# Designing a nanobody against a Uma2 family endonuclease

The target is a Uma2 family endonuclease from Eubacteriales, possibly a single domain of the protein. The site centres on a helical stretch, bordered by strands and loops.

Target sequence: MALEKKEEWKTIADVEALPEGTRAELIDGEIFYNMAAPTVVHQEIVGFLTRKIGNYIESNNGKCKVYPAPFDVQLSANDKYNLVQPDVTVVCDRDKLSNGKRCIGAPDWVIEVVSPSTENNDYIRKLMKYSMAGVREYWIIDPKNDRIVVYNLEMGLQAGAFDPPKTLKEKVKVNIYPELEIDFSQLEL

Starting nanobody (VHH): EVQLVESGGGLVQPGGSLRLSCAASGFSSRAAMWAWFRQAPGKEREFVAESRLNRRPVYGASVVGRFTMSRDDSKNTVYLQMNSLRAEDTAVYYCAAVLYVGDDDLGVYWGQGTLVTVSS

Folding the sequences together gives this model.
């Protein structure tokens, strides 16, 4: 009798059991380690966005929170096989933060800055995962190729909104915050 | 305009089988990824299956071993063979796709859904 081998699905508990300080994401039961240190450019973009978004929220007495990575997101409370760490996360439903540990449920806005370790396929899988989970807005910023791609995922099941890409010299409107515009020309790289 | 249209839903007895189809129109290139999701009344949307280009399908824990996904890229169509159906499989089933739009751009698209009811 031949044994049928199944791939072992890892869980969030398996990620939590990793050595302290390990940076990892879990996607469909598979662990992805982030071994590369972030670059200065990556940090400049994340810091810039965190400041601009944070200032907008505070100035408008908003209830949303903005978090730079590392910050864990479990896209659904019933999904123990997925745990992501977006570069910038905006969460407007504070109940998703009530556990004090991570975001449980879909954030409103997710921003990812492309690095050499993620440039090949993370966008395809993550675009599907964020769309499925109910993330409202998703940005992919690729500094190497001077591109900002904005997805409006709030258009329901029939919509896959894709605006023409912007450059890191342009103003970019935020779909979920109609009065917020991120002026990347202010970003000094 | 890109459209995804599911078909093959219906009423079936526990232990029975159904085959769902999802066809894309308005798109003549390749899909980077196909997926099936489902949503039961009063519940969150649940991942069922995905197929990335040149990769074996991946299944949700609740359906692995019972459901089989396949794709026919020449017809821009994916299928979900659902065997050994249970009452808890009752849901609206949605297909979704990540499609290449032009050379380097991606779009995500969803179908309208097809209802599967598993009831004695």
């Amino acid at each position: 009798m031949a044994l049928e081998k199944k791939e072992e699905w890892k869980t969030i508990a398996d990620v939590e059991a990793l050595p302290e300080g390990t940076r990892a994401e879990l996607i469909d039961g598979e662990i992805f380690y982030n071994m590369a240190a972030p670059t200065v450019v990556h940090q400049e973009i994340v810091g810039f966005l965190t400041r601009k978004i944070g200032n907008y929220i505070e100035s408008n007495n908003g209830k949303c929170k903005v978090y730079p990575a590392p910050f864990d997101v479990q896209l659904s409370a019933n999904d123990k096989y997925n745990l992501v760490q977006p570069d910038v996360t905006v969460v407007c439903d504070r109940d998703k933060l009530s556990n004090g540990k991570r975001c449980i449920g879909a954030p409103d806005w997710v921003i990812e800055v492309v690095s050499p370790s993620t440039e090949n396929n993370d966008y395809i899988r993550k675009l599907m995962k964020y769309s499925m989970a109910g993330v409202r807005e998703y940005w992919i910023i690729d500094p190497k190729n001077d591109r900002i791609v904005v997805y409006n995922l709030e258009m329901g099941l029939q919509a896959g909104a894709f605006d023409p890409p912007k450059t890191l010299k342009e103003k970019v409107k935020v779909n979920i915050y109609p009065e917020l515009e991120i002026d990347f020309s202010q970003l000094e790289l | 305009e890109v459209q995804l249209v599911e078909s093959g839903g219906g009423l079936v007895q526990p232990g029975g089988s159904l085959r769902l189809s999802c066809a894309a129109s308005g798109f003549s290139s390749r899909a980077a990824m196909w997926a099936w999701f489902r949503q039961a009344p009063g519940k969150e949307r649940e991942f069922v299956a995905e197929s990335r280009l040149n990769r074996r399908p991946v299944y949700g824990a609740s359906v692995v071993g019972r459901f089989t996904m396949s794709r026919d890229d020449s017809k821009n169509t994916v299928y979900l063979q659902m065997n050994s159906l249970r009452a808890e499989d009752t849901a609206v089933y949605y297909c979704a796709a990540v499609l290449y739009v032009g050379d380097d751009d991606l779009g995500v698209y969803w179908g309208q859904g097809t209802l599967v009811t598993v009831s004695s």

Numbering runs sequentially along each chain, without an antibody scheme. All structures and binding outcomes here are computed, not measured.

At the start, the nanobody's M33, F37, V98 and W110, among others, cover the target's helical residues I124, M128 and M132. Each candidate carries substitutions in the nanobody and is compared with the parent, the best design so far.

## Candidate 1: M33L, R56P, P57I

Q: What follows from changing one CDR1 residue and two in CDR2?

A: The candidate underperforms in silico. M33 lies against target I124, R125 and M128, while the shorter, branched leucine misses R125. Positions 56 and 57 make no lasting contact before or after. The lost reach may explain the result, though M33L is not tested alone.

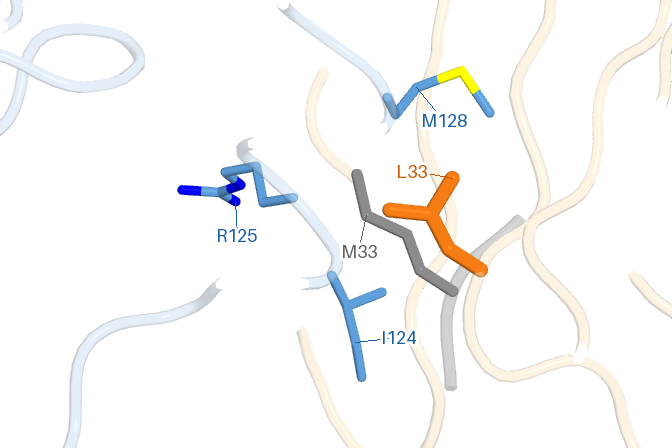
M33L beside target I124, R125 and M128, with the old side chain gray, the new one orange and target residues blue. Dashes in these pictures mark polar contacts in a single prediction; the discussion ignores those that don't recur across predictions.

## Candidate 2: A35I, V58L, A96D, D105W

Q: How does the design respond to larger side chains at these contact positions?

A: The modelled interface deteriorates sharply, and no reliable pose emerges. In the parent, A35 and A96 touch target M128, V58 meets target W9, and D105 forms a salt bridge with target R147. Crowding M128 and placing a charge beside it are plausible causes.

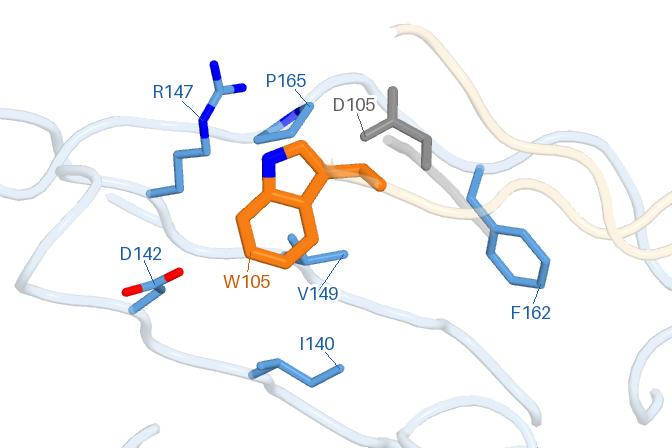
D105W with target R147, V149, F162 and P165.

## Candidate 3: R52L, D104G, D105L

Q: What happens when charged residues in CDR2 and CDR3 become neutral?

A: These substitutions are predicted to stabilize the complex, and the candidate becomes the parent. L105 gives up the salt bridge to target R147 but nestles against R147, V149, F162 and P165, a largely nonpolar patch. L52 removes a positive charge beside target R125 while packing against N121, I124 and R125. G104 only grazes target R147, and neighbouring D103 gains a backbone hydrogen bond to it. Better packing and less repulsion may both contribute.

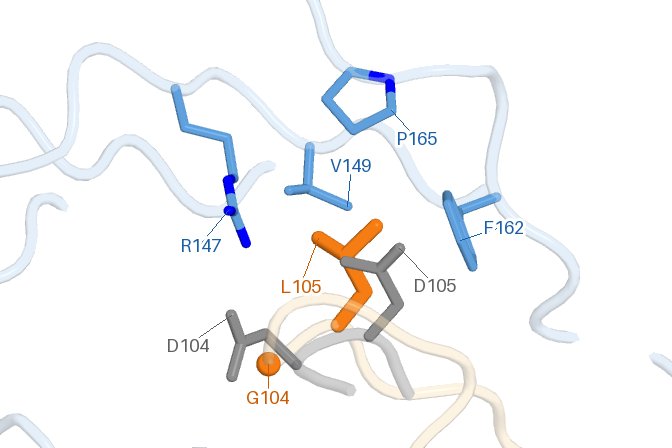
D105L and D104G near target R147, V149, F162 and P165.

## Candidate 4: R56V, L105F

Q: How do valine at 56 and an aromatic ring at 105 fare?

A: They underperform by a wide margin in silico. V56 cannot keep the salt bridge that R56 makes with target E4 in this parent. F105 loses target V149, and the hydrogen bond from D103 to target R147 disappears. The rigid ring may fit this patch less well than leucine.

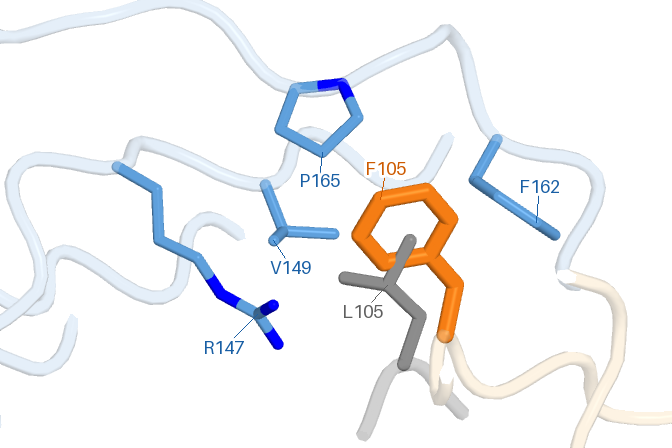
L105F among target R147, V149, F162 and P165.

## Candidate 5: Y59G, A96L

Q: What comes of shrinking a CDR2 residue while enlarging one in CDR3?

A: The pair is predicted to destabilize the complex strongly. Position 59 brushes the target's N-terminal region either way. L96 still touches target M128, but the pose shifts: despite new contacts elsewhere, V98 leaves target M128 and A32 leaves target I124. Leucine may need more room than position 96 offers.

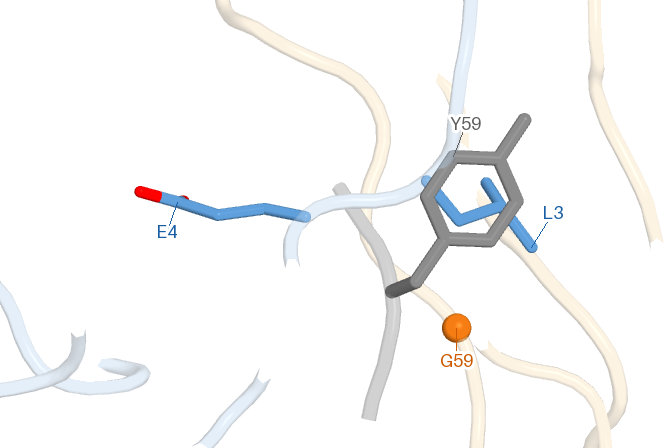
Y59G near target L3 and E4.

## Candidate 6: P57I, A96L, L105F, V108I

Q: What does added hydrophobic bulk do, mostly in CDR3?

A: The modelled interface deteriorates greatly. I57, like the proline, makes no stable contact. With L96 against target M128, the pose again moves and V98 loses M128. F105 slides to target P164 and P165, while I108 leaves target L127 and S131 for L157 and F162. The recurring shift casts suspicion on A96L without isolating it.

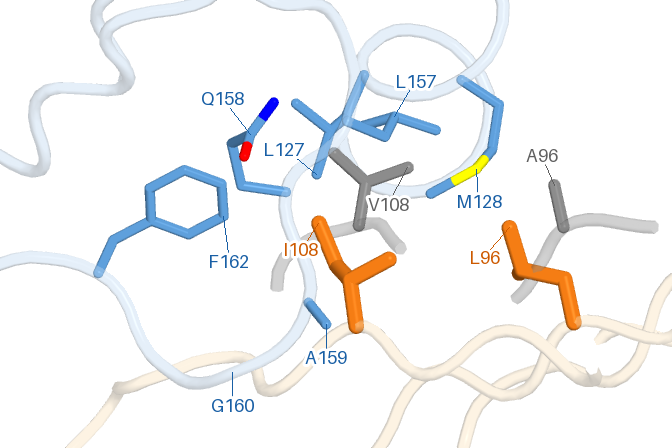
V108I and A96L with target L127, M128, L157 and F162.

## Candidate 7: R55P, P57A, V98S

Q: What is the effect of moving a CDR2 proline and making position 98 polar?

A: In silico, the candidate underperforms badly. Positions 55 and 57 have little contact either way. V98 packs against target I124 and M128, which serine merely skims, and A32 and L52 also lose contacts with that helix. A small hydroxyl side chain probably covers this greasy surface poorly.

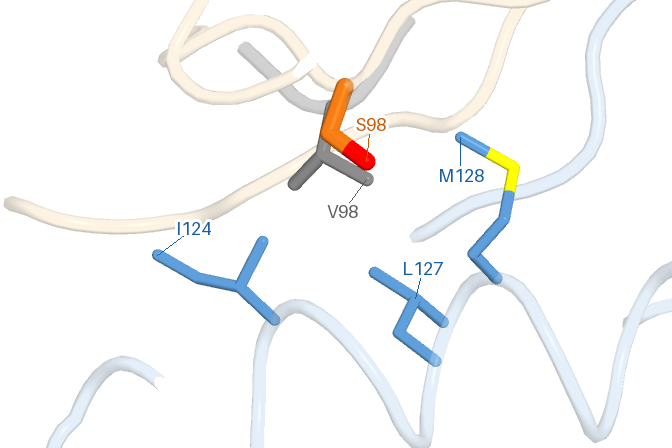
V98S beside target I124, L127 and M128.

## Candidate 8: N54G, V58I

Q: How does CDR2 respond to a glycine and a slightly longer branched side chain?

A: The modelled interface improves, making this the new parent. V58 only grazes target K6 and W9, whereas I58 rests on W9 and D28. Position 54 stays clear of the target, and R55 now approaches the like-charged target R125. Isoleucine's extra carbon may fill a gap, though glycine could also help the loop bend.

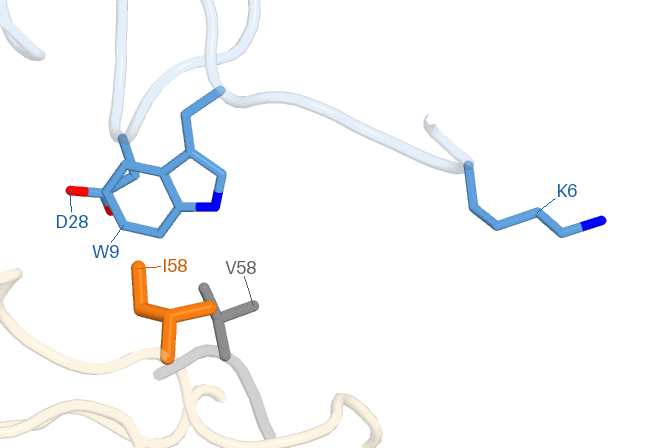
V58I with target K6, W9 and D28.

## Candidate 9: S29G, R56P, P57I, V101L

Q: What results from substitutions spread across all three CDRs?

A: The candidate outperforms the parent in silico and replaces it. L101 reaches target F162, a good nonpolar partner with which valine has no steady contact. G29 and P56 remain off the interface, and I57 just brushes target A2. R56P and P57I also appear in candidate 1, which adds to the suspicion of M33L there, although the parents differ.

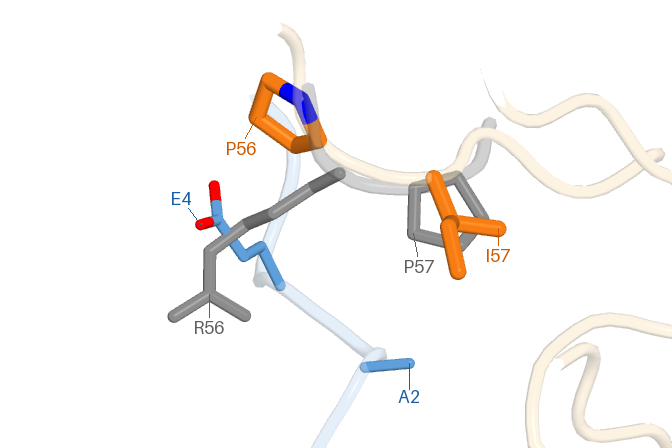
R56P and P57I near target A2 and E4.

## Candidate 10: L106F, V108N

Q: What happens with a ring at 106 and an amide at 108?

A: The change is predicted to destabilize the complex. F106 keeps target I124 and the backbone hydrogen bond to target Y151, and adds N120. N108 hydrogen-bonds to target S131 but loses valine's backbone bond with target G160. M33 also slips off target R125. The new contacts apparently do not repay these losses.

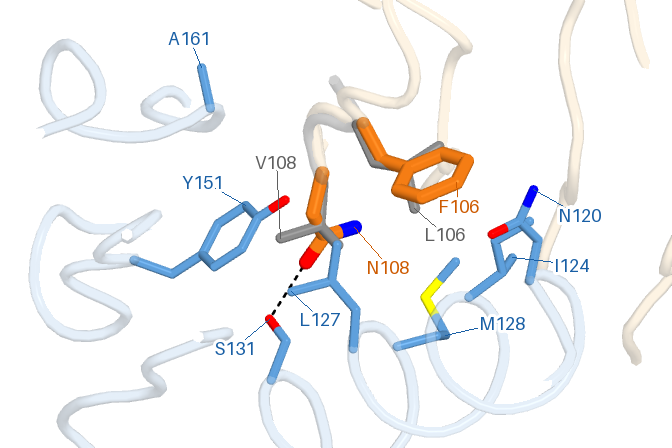
V108N and L106F with target N120, I124, L127, S131 and Y151.

## Candidate 11: R55K, Y59D, G104V, V108L

Q: How do altered CDR2 charges combine with larger CDR3 residues?

A: The modelled interface deteriorates markedly, and the pose shifts. K55 loses arginine's salt bridge to target E30, while D59 gains one to target K5. L108 moves from target L127 and S131 to M128. V104 makes no lasting contact, and both D103 and L105 lose target R147. The new charge pairing seems unable to offset a displaced CDR3.

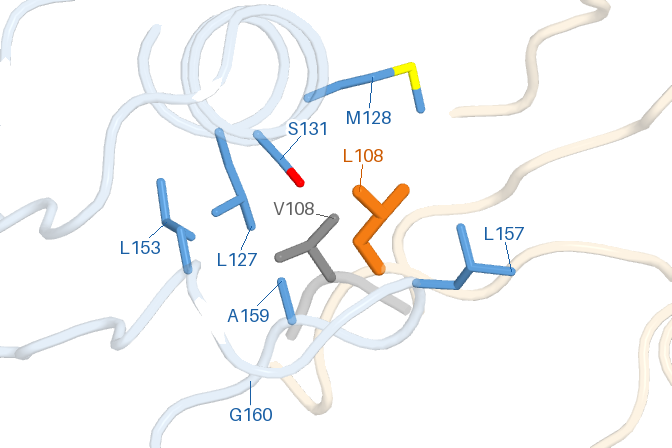
V108L among target L127, M128, S131, A159 and G160.

## Candidate 12: M33Y, R55Q, A96F, L105D

Q: What follows from aromatics facing the helix, glutamine at 55 and aspartate back at 105?

A: The candidate underperforms severely in silico, with no trustworthy pose. In the parent, M33 and A96 both meet target M128, so rings there may crowd it. The other substitutions remove the charge that pairs with target E30 and the leucine against target R147 and P165.

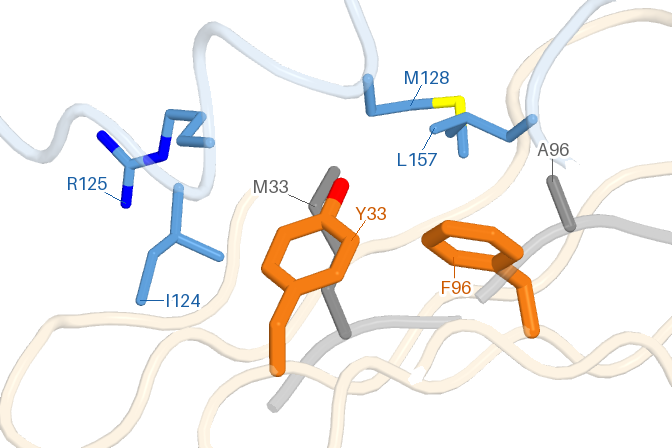
M33Y and A96F with target I124, R125, M128 and L157.

## Candidate 13: L101E, G104N, L106Y, G107D

Q: How does a more polar CDR3 fare?

A: It is predicted to destabilize the complex. Y106 extends its packing from target I124 to Y123, L127 and I140, and D107 hydrogen-bonds to the backbone of target A161. N104, like glycine, only skims target R147. However, E101 largely lets go of target F162, and V108 loses its bond to target G160. Placing acids beside the nonpolar F162 may cost more than the added contacts return.

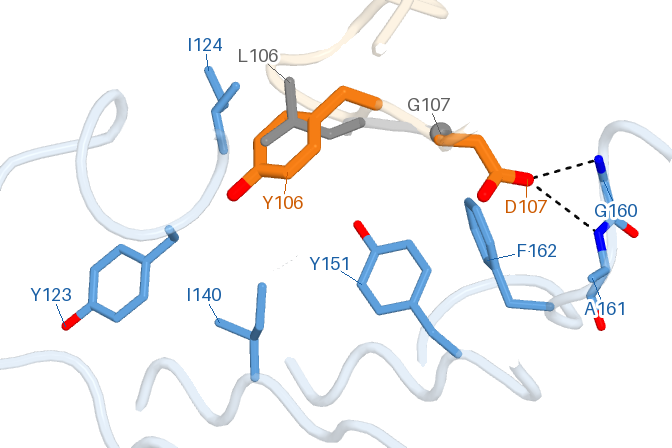
L106Y and G107D with target Y123, I124, I140, A161 and F162.

## Candidate 14: M33F, P56K, V108I

Q: What do phenylalanine at 33, lysine at 56 and isoleucine at 108 bring?

A: The modelled interface deteriorates substantially. F33 loses target R125, as leucine does, and position 56 still has no steady partner. I108 trades target S131 for M128 and loses the backbone bond to target G160. Flexible methionine and compact valine seem better matched to these spaces.

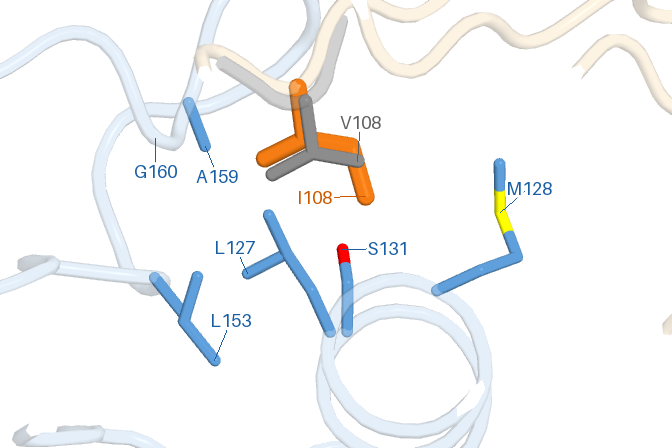
V108I beside target L127, M128, S131 and G160.

## Candidate 15: L101A, G104S, Y109E

Q: What happens when residues along the edge of the CDR3 contact change?

A: The candidate underperforms heavily in silico and yields no dependable pose. Alanine removes most of the side chain that meets target F162. In the parent, G104 only brushes target R147, and Y109 the target's Q158–G160 loop. Such light contacts do not explain so large a drop.

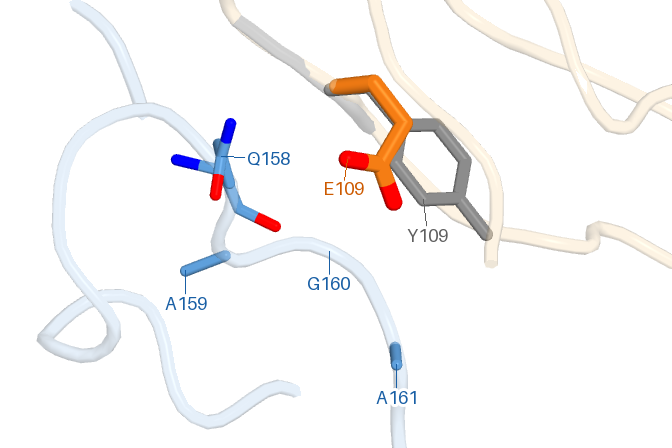
Y109E near target Q158, A159, G160 and A161, with the variant laid onto the parent's pose.

## Candidate 16: P56G, L106F

Q: How does glycine at 56 pair with phenylalanine at 106?

A: The pair is predicted to destabilize the complex. F106 retains leucine's packing on target I124 and its backbone bond to target Y151, and position 56 stays out of contact. The contacts leave this result unexplained.

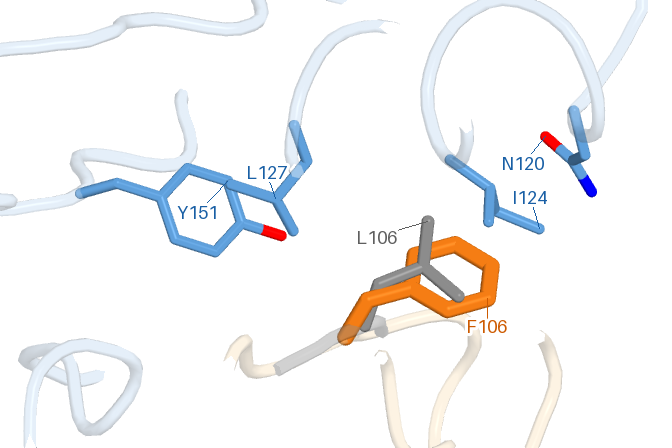
L106F with target N120, I124, L127 and Y151.

## The best design

Candidate 9 is the best overall. It carries S29G, R52L, N54G, R56P, P57I, V58I, V101L, D104G and D105L, and far outperforms the start in silico, with a confidently predicted interface.

Final sequence: EVQLVESGGGLVQPGGSLRLSCAASGFSGRAAMWAWFRQAPGKEREFVAESLLGRPIIYGASVVGRFTMSRDDSKNTVYLQMNSLRAEDTAVYYCAAVLYLGDGLLGVYWGQGTLVTVSS

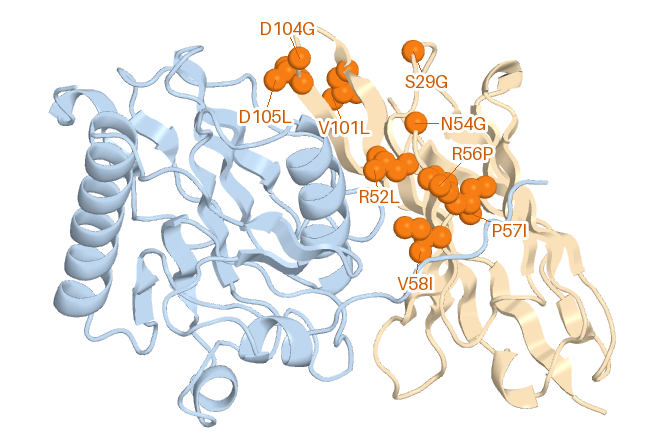
The final complex, with the target pale blue, the nanobody pale orange and side chains that differ from the start as orange spheres.

## What this target wants

The predictions favor close nonpolar cover of the target's I124–M132 helix: flexible methionine at nanobody position 33, small alanines at 35 and 96, valines at 98 and 108, and framework F37 and W110. Around that core, they favor aliphatic side chains: L52 against target R125, I58 on target W9, L101 on target F162, L105 against target R147 and P165, and L106 on target I124.

The preferred model also keeps backbone hydrogen bonds from D103, L106 and V108 to target R147, Y151 and G160, respectively, and a salt bridge from R55 to target E30.

The predictions disfavor added bulk beside target M128, aromatics at 33, 105 or 106, and polar replacements at 98, 101 or 108. Extra contacts do not compensate when the central packing or backbone bonds are disturbed. Because every candidate combines substitutions, these preferences are inferred rather than isolated.